# Fitting a nanobody to a helical face of a DUF2249 protein

A surface that mixes small hydrophobic side chains with charges of both signs poses an awkward problem. A binder has to cover the nonpolar part while offering partners to any polar groups it takes out of water. A nanobody met such a surface on the DUF2249 domain-containing protein of Rhodospirillum rubrum, at a mostly helical site.

Target sequence: MDDDTSPDLDLRGLAPPAPMVAILTRIDEGRATAPFTVTLPHYPAPLFEELERRGWDADVLSVGLDGARLRLFPARRR

Starting nanobody: QVQLQESGGGLVQAGGSLRLSCAASGNTSLFKNVGWYRQAPGKEREFVAAILALGSIFYADSVKGRFTISRDNAKNTVYLQMNSLKPEDTAVYYCASSFMEYWGQGTQVTVSS

Folding the sequences together gives this model.
Amino acid sequence: MDDDTSPDLDLRGLAPPAPMVAILTRIDEGRATAPFTVTLPHYPAPLFEELERRGWDADVLSVGLDGARLRLFPARRR
Amino acid sequence: QVQLQESGGGLVQAGGSLRLSCAASGNTSLFKNVGWYRQAPGKEREFVAAILALGSIFYADSVKGRFTISRDNAKNTVYLQMNSLKPEDTAVYYCASSFMEYWGQGTQVTVSS
Repeated sequence: MDDDTSPDLDLRGLAPPAPMVAILTRIDEGRATAPFTVTLPHYPAPLFEELERRGWDADVLSVGLDGARLRLFPARRR
Repeated sequence: QVQLQESGGGLVQAGGSLRLSCAASGNTSLFKNVGWYRQAPGKEREFVAAILALGSIFYADSVKGRFTISRDNAKNTVYLQMNSLKPEDTAVYYCASSFMEYWGQGTQVTVSS
């Protein structure tokens, strides 16, 4: 509940592809906590593929006119 | 922490080219995904291009086909080749890493008509 109302990254206001780049950067640089939450102005189409390439996955917490909220986490296969 | 230094900016006529460099020093584990951003006077900073550790590259629509981002991992340096420059490309260009947490001081690009 509290995790869902306080995202680790609020990326609204960024034009594509900047929100996805921000998310992947946190993961690729080893700074992501697991899990972490993001709020996006809209869901960028290639994000799940880029997450999969990195061994990560996502749950969609909400989608609305104000954007989408995701919870990102490492997939359990190493 | 990581330190970023941009270079390569300058004055160029429309239609010309410049190559910007962003060199990293310090903790280069924070220099895996690198982006270029720009800010023109009176405008908000905007995304230009990014290159990710796994090789994916993204561009803002306004620069696709004219700008090329690349990296040299041995030198911990990322480049932005800017071709077919237009007056609207005039801005201070910044590189950033670590989820836009670390920024260089910027390099001015001025494109005259």

Every structure and binding effect described here was computed, and none was measured. Residues are numbered sequentially along each chain, without an antibody numbering scheme, and CDR1 to CDR3 are the nanobody's binding loops. In each round a script edited the best nanobody so far, called the incumbent.

Round 1. Histidine went in place of Phe58 in CDR2, and threonine in place of Phe99 in CDR3. The first ring had rested on target Pro17, Met20 and Val21, the second on target Leu9 and Ala22. The edits compromised predicted affinity, and the starting design stayed. No reliable model of the complex emerged, so lost hydrophobic packing was only a plausible explanation.

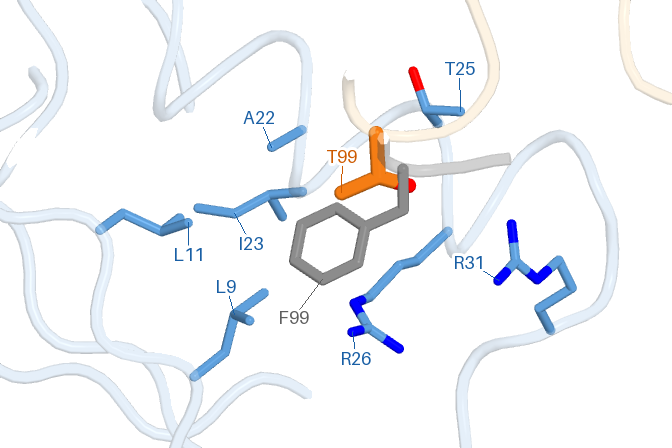
Threonine (orange) in place of Phe99 (gray), with target residues in blue, including Leu9, Ala22 and Thr25. Dashes in these pictures mark polar contacts in a single prediction; only those that persist from model to model count as bonds in the text.

Round 2. Aspartate replaced CDR1's Ser29, which had grazed target Glu29, and glutamate replaced CDR3's Ser98, which had hydrogen-bonded to target Arg31. In predicted binding, the variant was far inferior to the incumbent and was dropped. Its placement was uncertain, but either new acid might have been repelled by target Glu29.

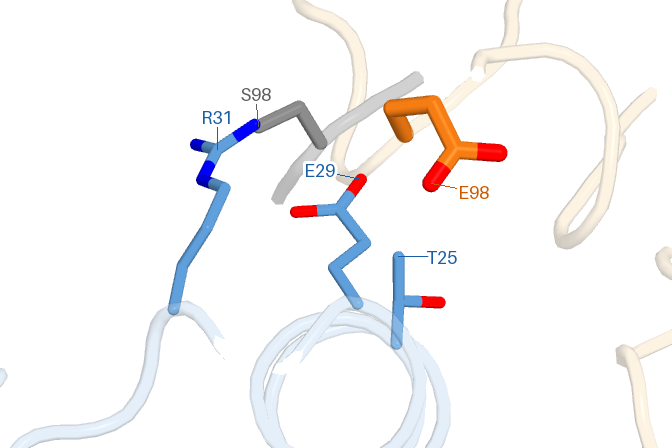
Glutamate in place of Ser98, with target Thr25, Glu29 and Arg31.

Round 3. Histidine went in place of Leu30 in CDR1, and alanine in place of Ser56 in CDR2. The leucine had leaned on target Arg31, and the serine had hydrogen-bonded to target Glu50 and Arg53. This pair was predicted to outperform the incumbent and was carried forward. His30 hydrogen-bonded to target Glu29 and Arg31, while Ala56 only brushed the serine's partners and binder Asn33 stopped packing against target Thr25. Histidine can both donate and accept hydrogen bonds, which may have suited the neighbouring acid and base enough to offset those losses.

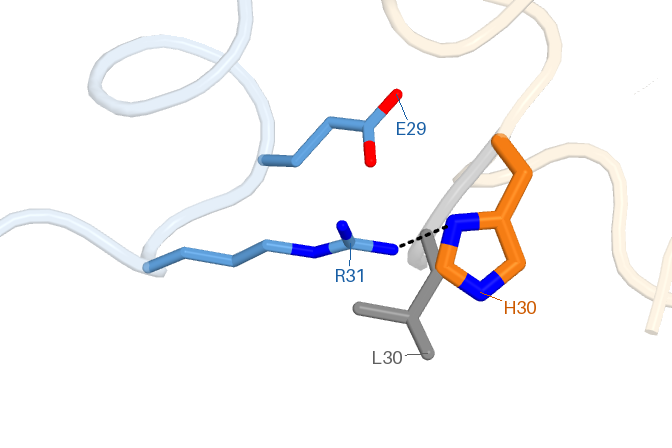
Histidine in place of Leu30, with target Glu29 and Arg31.

Round 4. Leucine replaced CDR2's Ala53, which had sat against target Asp28, and arginine replaced CDR3's Glu101, which had formed a salt bridge with target Arg31. Modelled binding declined steeply, so neither edit was kept. Leu53 still met target Asp28, but Arg101 put a positive charge beside target Arg31. Nearby packing shifted, and binder His30 lost its bond to target Glu29. Turning attraction into repulsion was the likeliest cost.

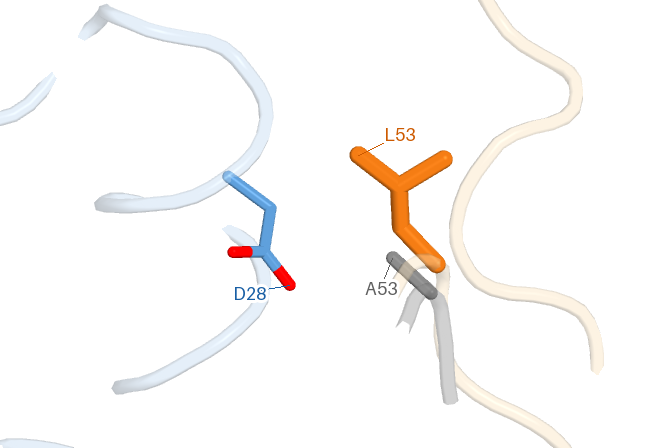
Leucine in place of Ala53, with target Asp28.

Round 5. Methionine went in place of Phe58, by then resting on target Met20, and phenylalanine in place of Ser98, by then hydrogen-bonded to target Glu29. The computed complex seemed much more loosely bound, and the incumbent stood. The new contacts were unresolved, although a phenyl ring could not have supplied the hydrogen bond of a serine hydroxyl.

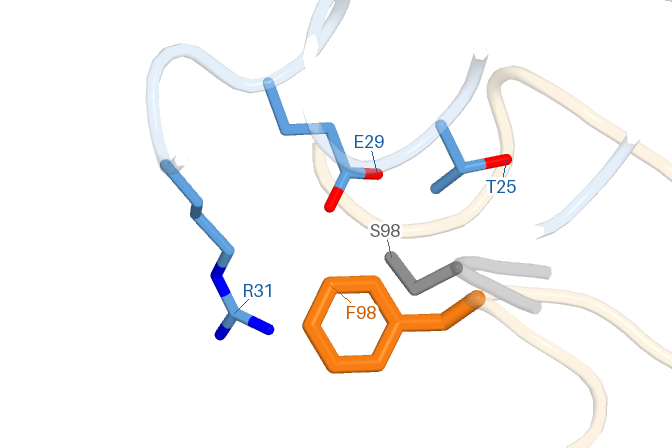
Phenylalanine in place of Ser98, with target Thr25, Glu29 and Arg31.

Round 6. Phenylalanine replaced His30, the partner of target Glu29 and Arg31, and tryptophan replaced Phe99, which had covered target Leu14, Ala18, Val21, Ala22 and Thr25. The prediction was a large loss of affinity, and the pair was discarded. Trp99 covered the same residues, whereas Phe30 merely skimmed histidine's partners. That contrast suggested the missing hydrogen bonds mattered, without clearing the bulkier tryptophan.

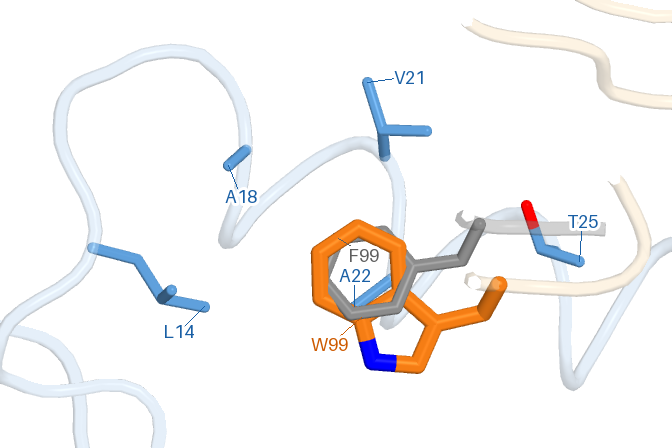
Tryptophan in place of Phe99, with target Leu14, Ala18, Val21, Ala22 and Thr25.

Round 7. Glutamate went in place of Ser98, which had bonded to target Glu29, and tyrosine in place of Phe99, which had lain on the patch around target Ala22. The edits severely compromised predicted affinity and were rejected. With no dependable structure, charge repulsion and the cost of burying tyrosine's hydroxyl both remained conjectures.

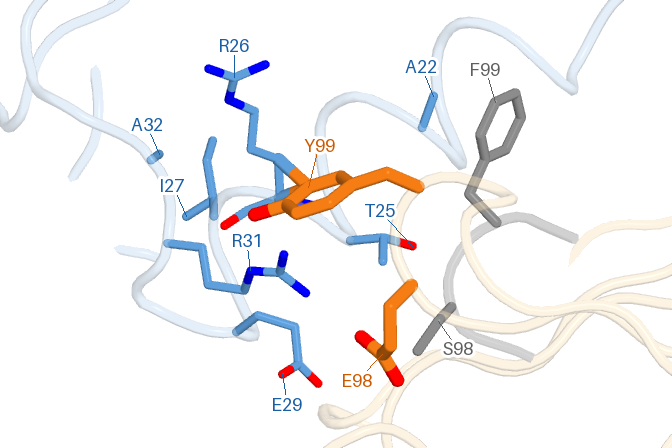
Glutamate in place of Ser98 and tyrosine in place of Phe99, with target residues including Ala22, Thr25, Glu29 and Arg31.

Round 8. Histidine replaced CDR1's Asn33, which had hydrogen-bonded to target Thr25 and Asp28. Tyrosine replaced CDR2's Leu54, which had packed against target Arg53 and Arg54 and made a backbone hydrogen bond to the former. The variant was expected to bind far less well than the incumbent, which remained. It could not be placed reliably; perhaps the rings fitted poorly where smaller side chains had served.

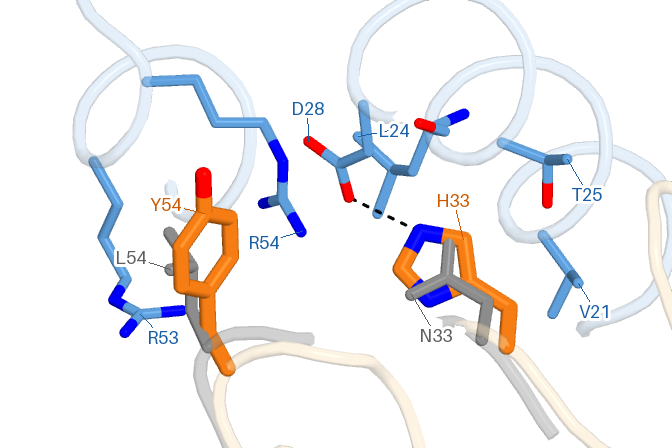
Histidine in place of Asn33 and tyrosine in place of Leu54, with target residues including Thr25, Asp28, Arg53 and Arg54.

Round 9. Threonine went in place of Ala56, which had scarcely reached target Glu50 and Arg53, and isoleucine in place of Phe58, which had contacted target Met20. The variant outperformed the incumbent in the predictions and succeeded it. Thr56 restored hydrogen bonds to target Glu50 and Arg53 and also packed against that glutamate, while Ile58 settled on target Pro17. Threonine's combination of hydroxyl and methyl probably helped, though the isoleucine's share could not be separated.

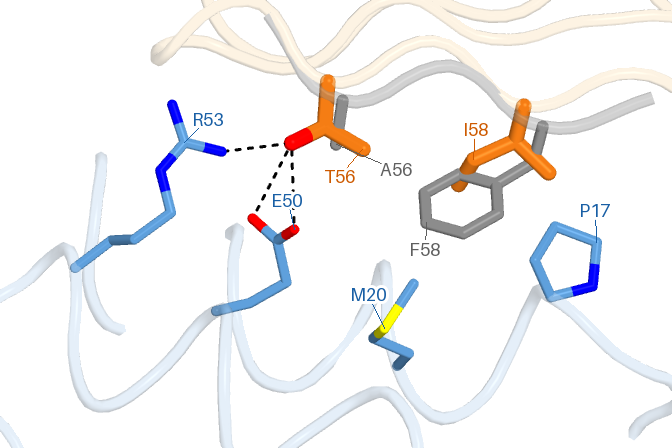
Threonine in place of Ala56 and isoleucine in place of Phe58, with target Pro17, Met20, Glu50 and Arg53.

Round 10. Serine replaced both His30, which had bonded to target Glu29 and Arg31, and Ala53, which had abutted target Asp28. Predicted binding fell sharply, and the incumbent was retained. Ser53 gained a hydrogen bond to target Asp28, and binder Asn33 and Leu52 gained packing, but Ser30 only grazed target Glu29. Serine was presumably too short to do histidine's job.

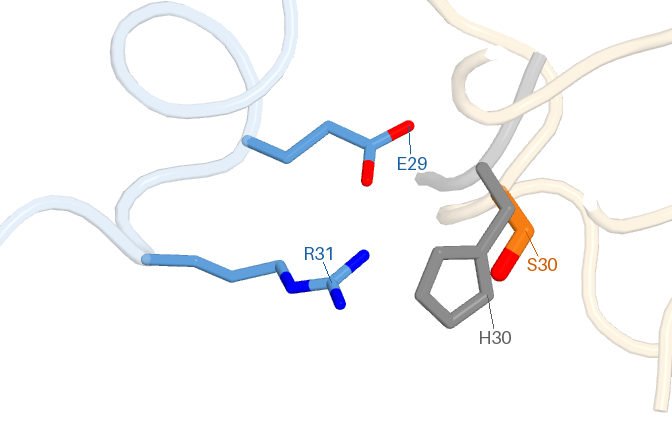
Serine in place of His30, with target Glu29 and Arg31.

Round 11. In CDR3, serine went in place of Phe99, which had covered target Leu14, Ala18, Val21, Ala22 and Thr25, and glutamate in place of Met100, which had made no lasting target contact. The modelled complex seemed more tightly bound, and this variant became the incumbent. Ser99 packed against just Ala22 and Thr25 of the target, Glu100 brushed target Ala18, and binder Ser98 gained a hydrogen bond to target Arg31. Reduced packing hardly explained a gain, but the edits together may have let the loop seat its polar groups better.

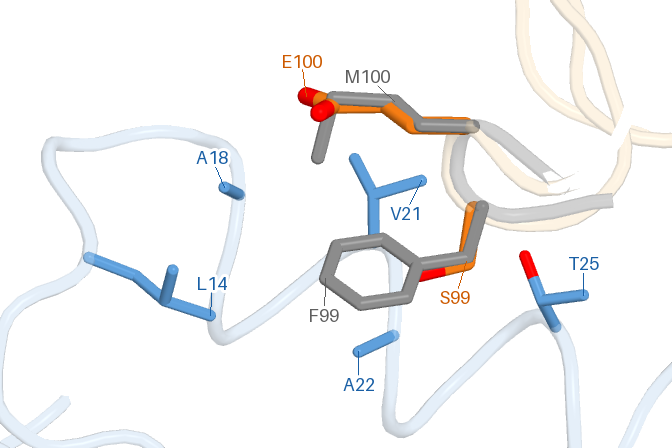
Serine in place of Phe99 and glutamate in place of Met100, with target Leu14, Ala18, Val21, Ala22 and Thr25.

Round 12. Glutamate replaced Ser98, which had bonded to target Glu29 and Arg31, and aspartate replaced Glu101, that arginine's salt-bridge partner. The edits greatly weakened computed affinity and were set aside. No trustworthy geometry showed why, but both altered side chains that had held the same target arginine.

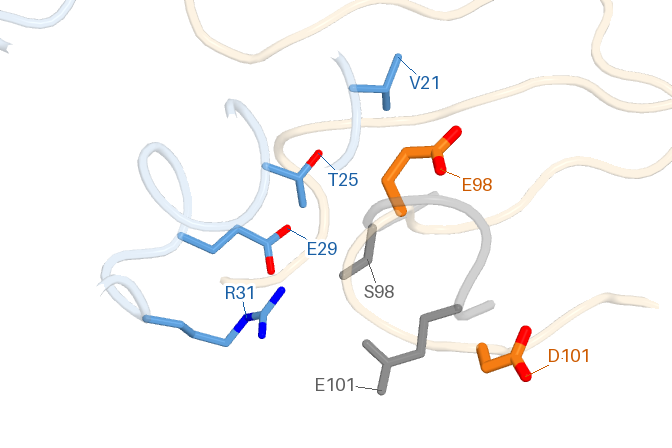
Glutamate in place of Ser98 and aspartate in place of Glu101, with target Val21, Thr25, Glu29 and Arg31.

Round 13. Tyrosine went in place of CDR2's Leu52, which had lightly touched target Val21, Leu24, Glu50 and Arg54, and isoleucine in place of Thr56, which had bonded to target Glu50 and Arg53. The result was predicted to be a far inferior binder and was not adopted. Its orientation was doubtful, but isoleucine lacked threonine's hydroxyl, and tyrosine may have crowded the interface.

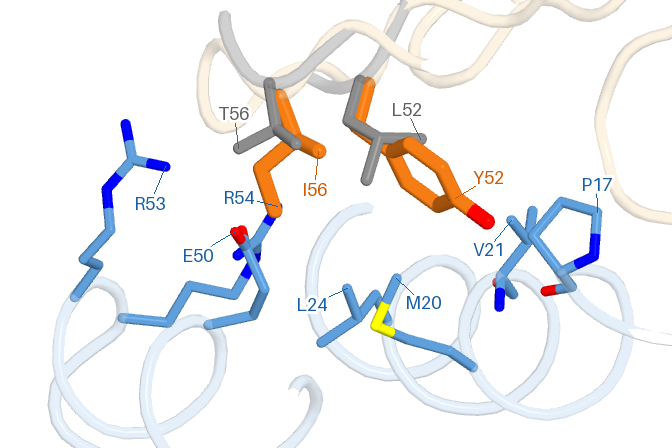
Tyrosine in place of Leu52 and isoleucine in place of Thr56, laid onto the earlier design's pose, with target residues including Val21, Leu24, Glu50 and Arg53.

Round 14. Threonine replaced Leu52, with its light contacts around target Val21 and Leu24, and glycine replaced Ala53, which had by then only skimmed target Asp28 and Arg54. The pair was computed to underperform the incumbent by a wide margin and was dropped. Such faint contacts did not explain the loss, and no clear structure emerged. Glycine might have made the loop too flexible.

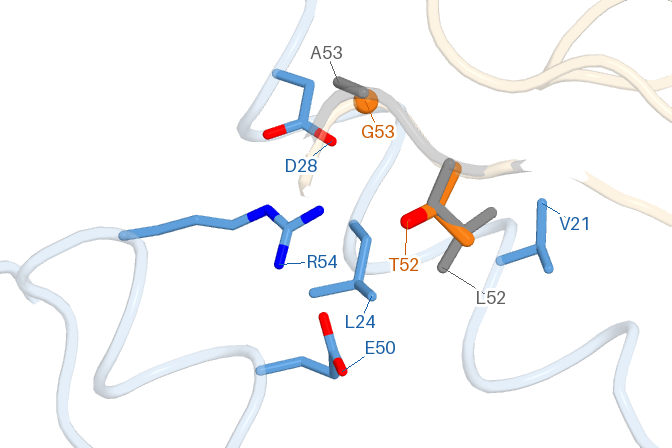
Threonine in place of Leu52 and glycine in place of Ala53, laid onto the earlier design's pose, with target Val21, Leu24, Asp28, Glu50 and Arg54.

Round 15. Serine went in place of CDR2's Gly55, which had grazed target Arg53, and aspartate in place of Glu101, which had paired with target Arg31. Modelled binding declined greatly, leaving the incumbent in place. Neither new residue held a steady target contact. CDR2 gained contacts elsewhere, but binder His30, Ser98 and Ser99 lost theirs with target Glu29, Arg31 and Ala22, respectively. Aspartate, one carbon shorter than glutamate, probably lacked the reach for the salt bridge.

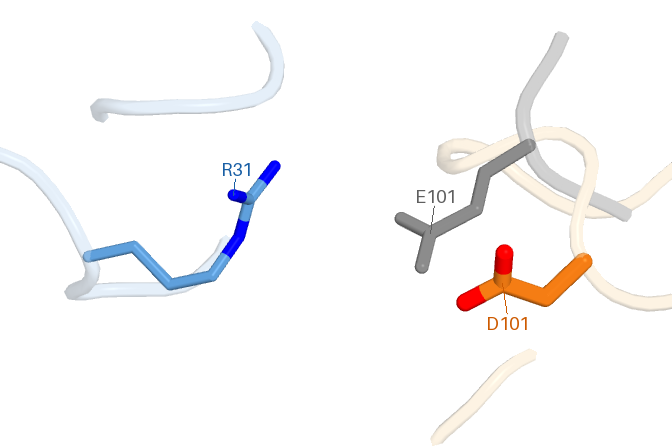
Aspartate in place of Glu101, with target Arg31.

Round 16. Tyrosine replaced both His30, then hydrogen-bonded to target Glu29, and Ala53, in glancing contact with target Asp28 and Arg54. The predicted complex seemed far more loosely bound, and the edits were discarded. The large rings may have been hard to accommodate, but the model was too uncertain to show it.

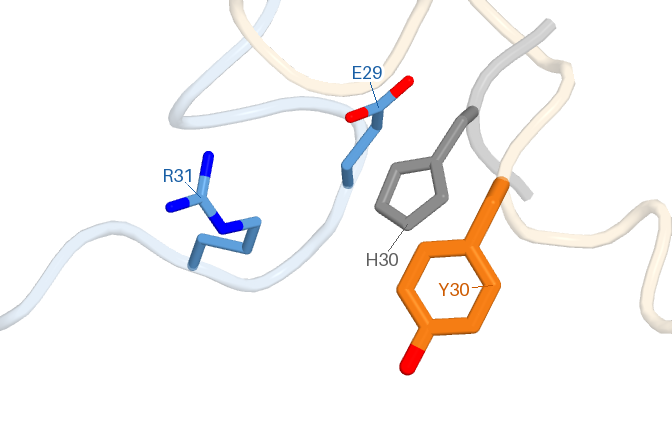
Tyrosine in place of His30, with target Glu29 and Arg31.

Round 17. Glutamate went in place of Leu54, which had lain against target Arg53 and Arg54, and arginine in place of Ile58, which had rested on target Pro17. A large loss of affinity was predicted, and the incumbent stayed. No convincing arrangement emerged. Both edits put charge where nonpolar packing had been, and an acid's attraction to the target arginines may not have repaid that loss.

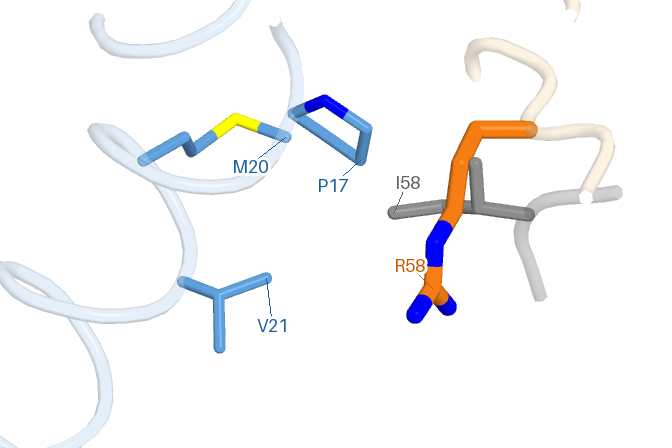
Arginine in place of Ile58, with target Pro17, Met20 and Val21.

Round 18. Arginine replaced His30, the partner of target Glu29, and histidine replaced Glu100, which had just reached target Ala18. The edits cut predicted affinity heavily and were rejected. Arg30 formed a salt bridge with target Glu29 but also pressed against the like-charged target Arg31, which lost its bond to binder Ser98. His100 made no lasting contact. Repulsion from the neighbouring charge plausibly outweighed the new bridge.

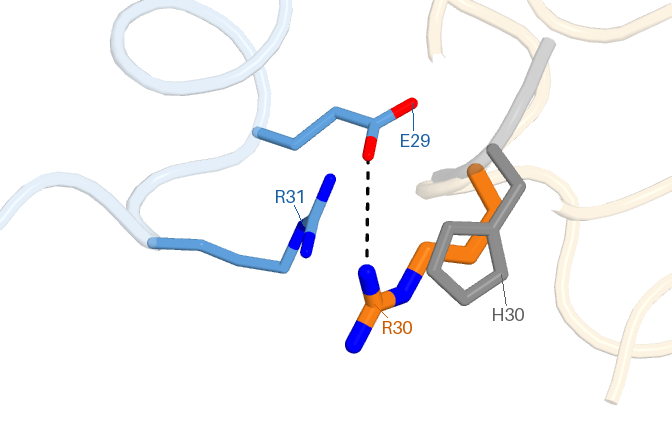
Arginine in place of His30, with target Glu29 and Arg31.

Round 19. Glycine went in place of Ser29, which had brushed target Glu29, and glutamate in place of Thr56, which had bonded to target Glu50 and Arg53. In computed binding the variant was far inferior, and the incumbent remained. The nanobody took a different orientation, with Glu56 forming salt bridges to target Arg26 and Arg31 and Gly29 making no steady contact. Repulsion from target Glu50 may have disfavored the earlier arrangement.

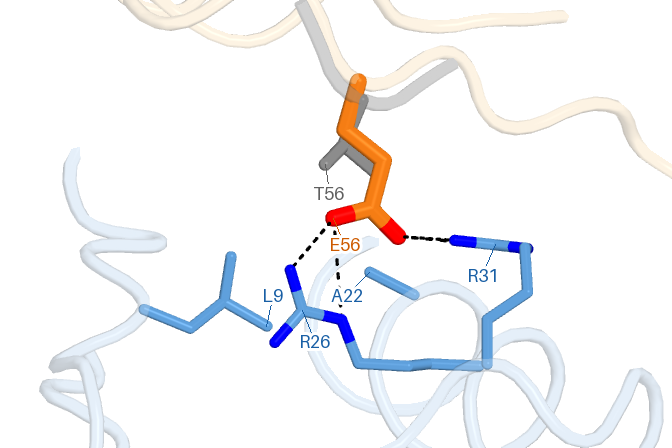
Glutamate in place of Thr56, with the old binder laid onto the new pose, and target Leu9, Ala22, Arg26 and Arg31.

The best design overall was the one from round 11, carrying His30, Thr56, Ile58, Ser99 and Glu100. It was predicted to bind far better than the starting nanobody, and its interface was modelled with confidence.

Final nanobody: QVQLQESGGGLVQAGGSLRLSCAASGNTSHFKNVGWYRQAPGKEREFVAAILALGTIIYADSVKGRFTISRDNAKNTVYLQMNSLKPEDTAVYYCASSSEEYWGQGTQVTVSS

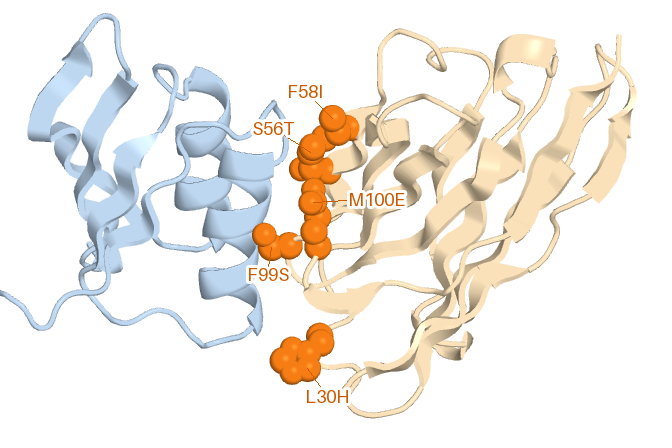
The whole final complex, with the target pale blue, the binder pale orange and the side chains that differ from the start as orange spheres.

Because edits always came in pairs, preferences at single positions remained inferences. Around target Glu29 and Arg31, the predictions favored a polar network from the binder: histidine at position 30, a small hydroxyl at 98, and an acid with glutamate's reach at 101. Beside these, binder Asn33 hydrogen-bonded to target Thr25 and Asp28, and the unedited binder Lys32 to that aspartate's backbone.

Around target Glu50, Arg53 and Arg54, the predictions favored leucine's nonpolar bulk at binder position 54 and threonine's neutral hydroxyl at 56. Target Pro17 took hydrophobic cover from binder Ile58 and framework Phe47. Binder position 99 needed no ring, at least when serine there was paired with Glu100.

On the binder, the predictions argued against glutamate or a large ring at 98, a shortened or reversed charge at 101, charges at 54, 56 or 58, and replacing His30. Every variant that altered Leu52 or Ala53 also fared much worse, so even these lightly engaged residues seemed best left nonpolar and at their original size.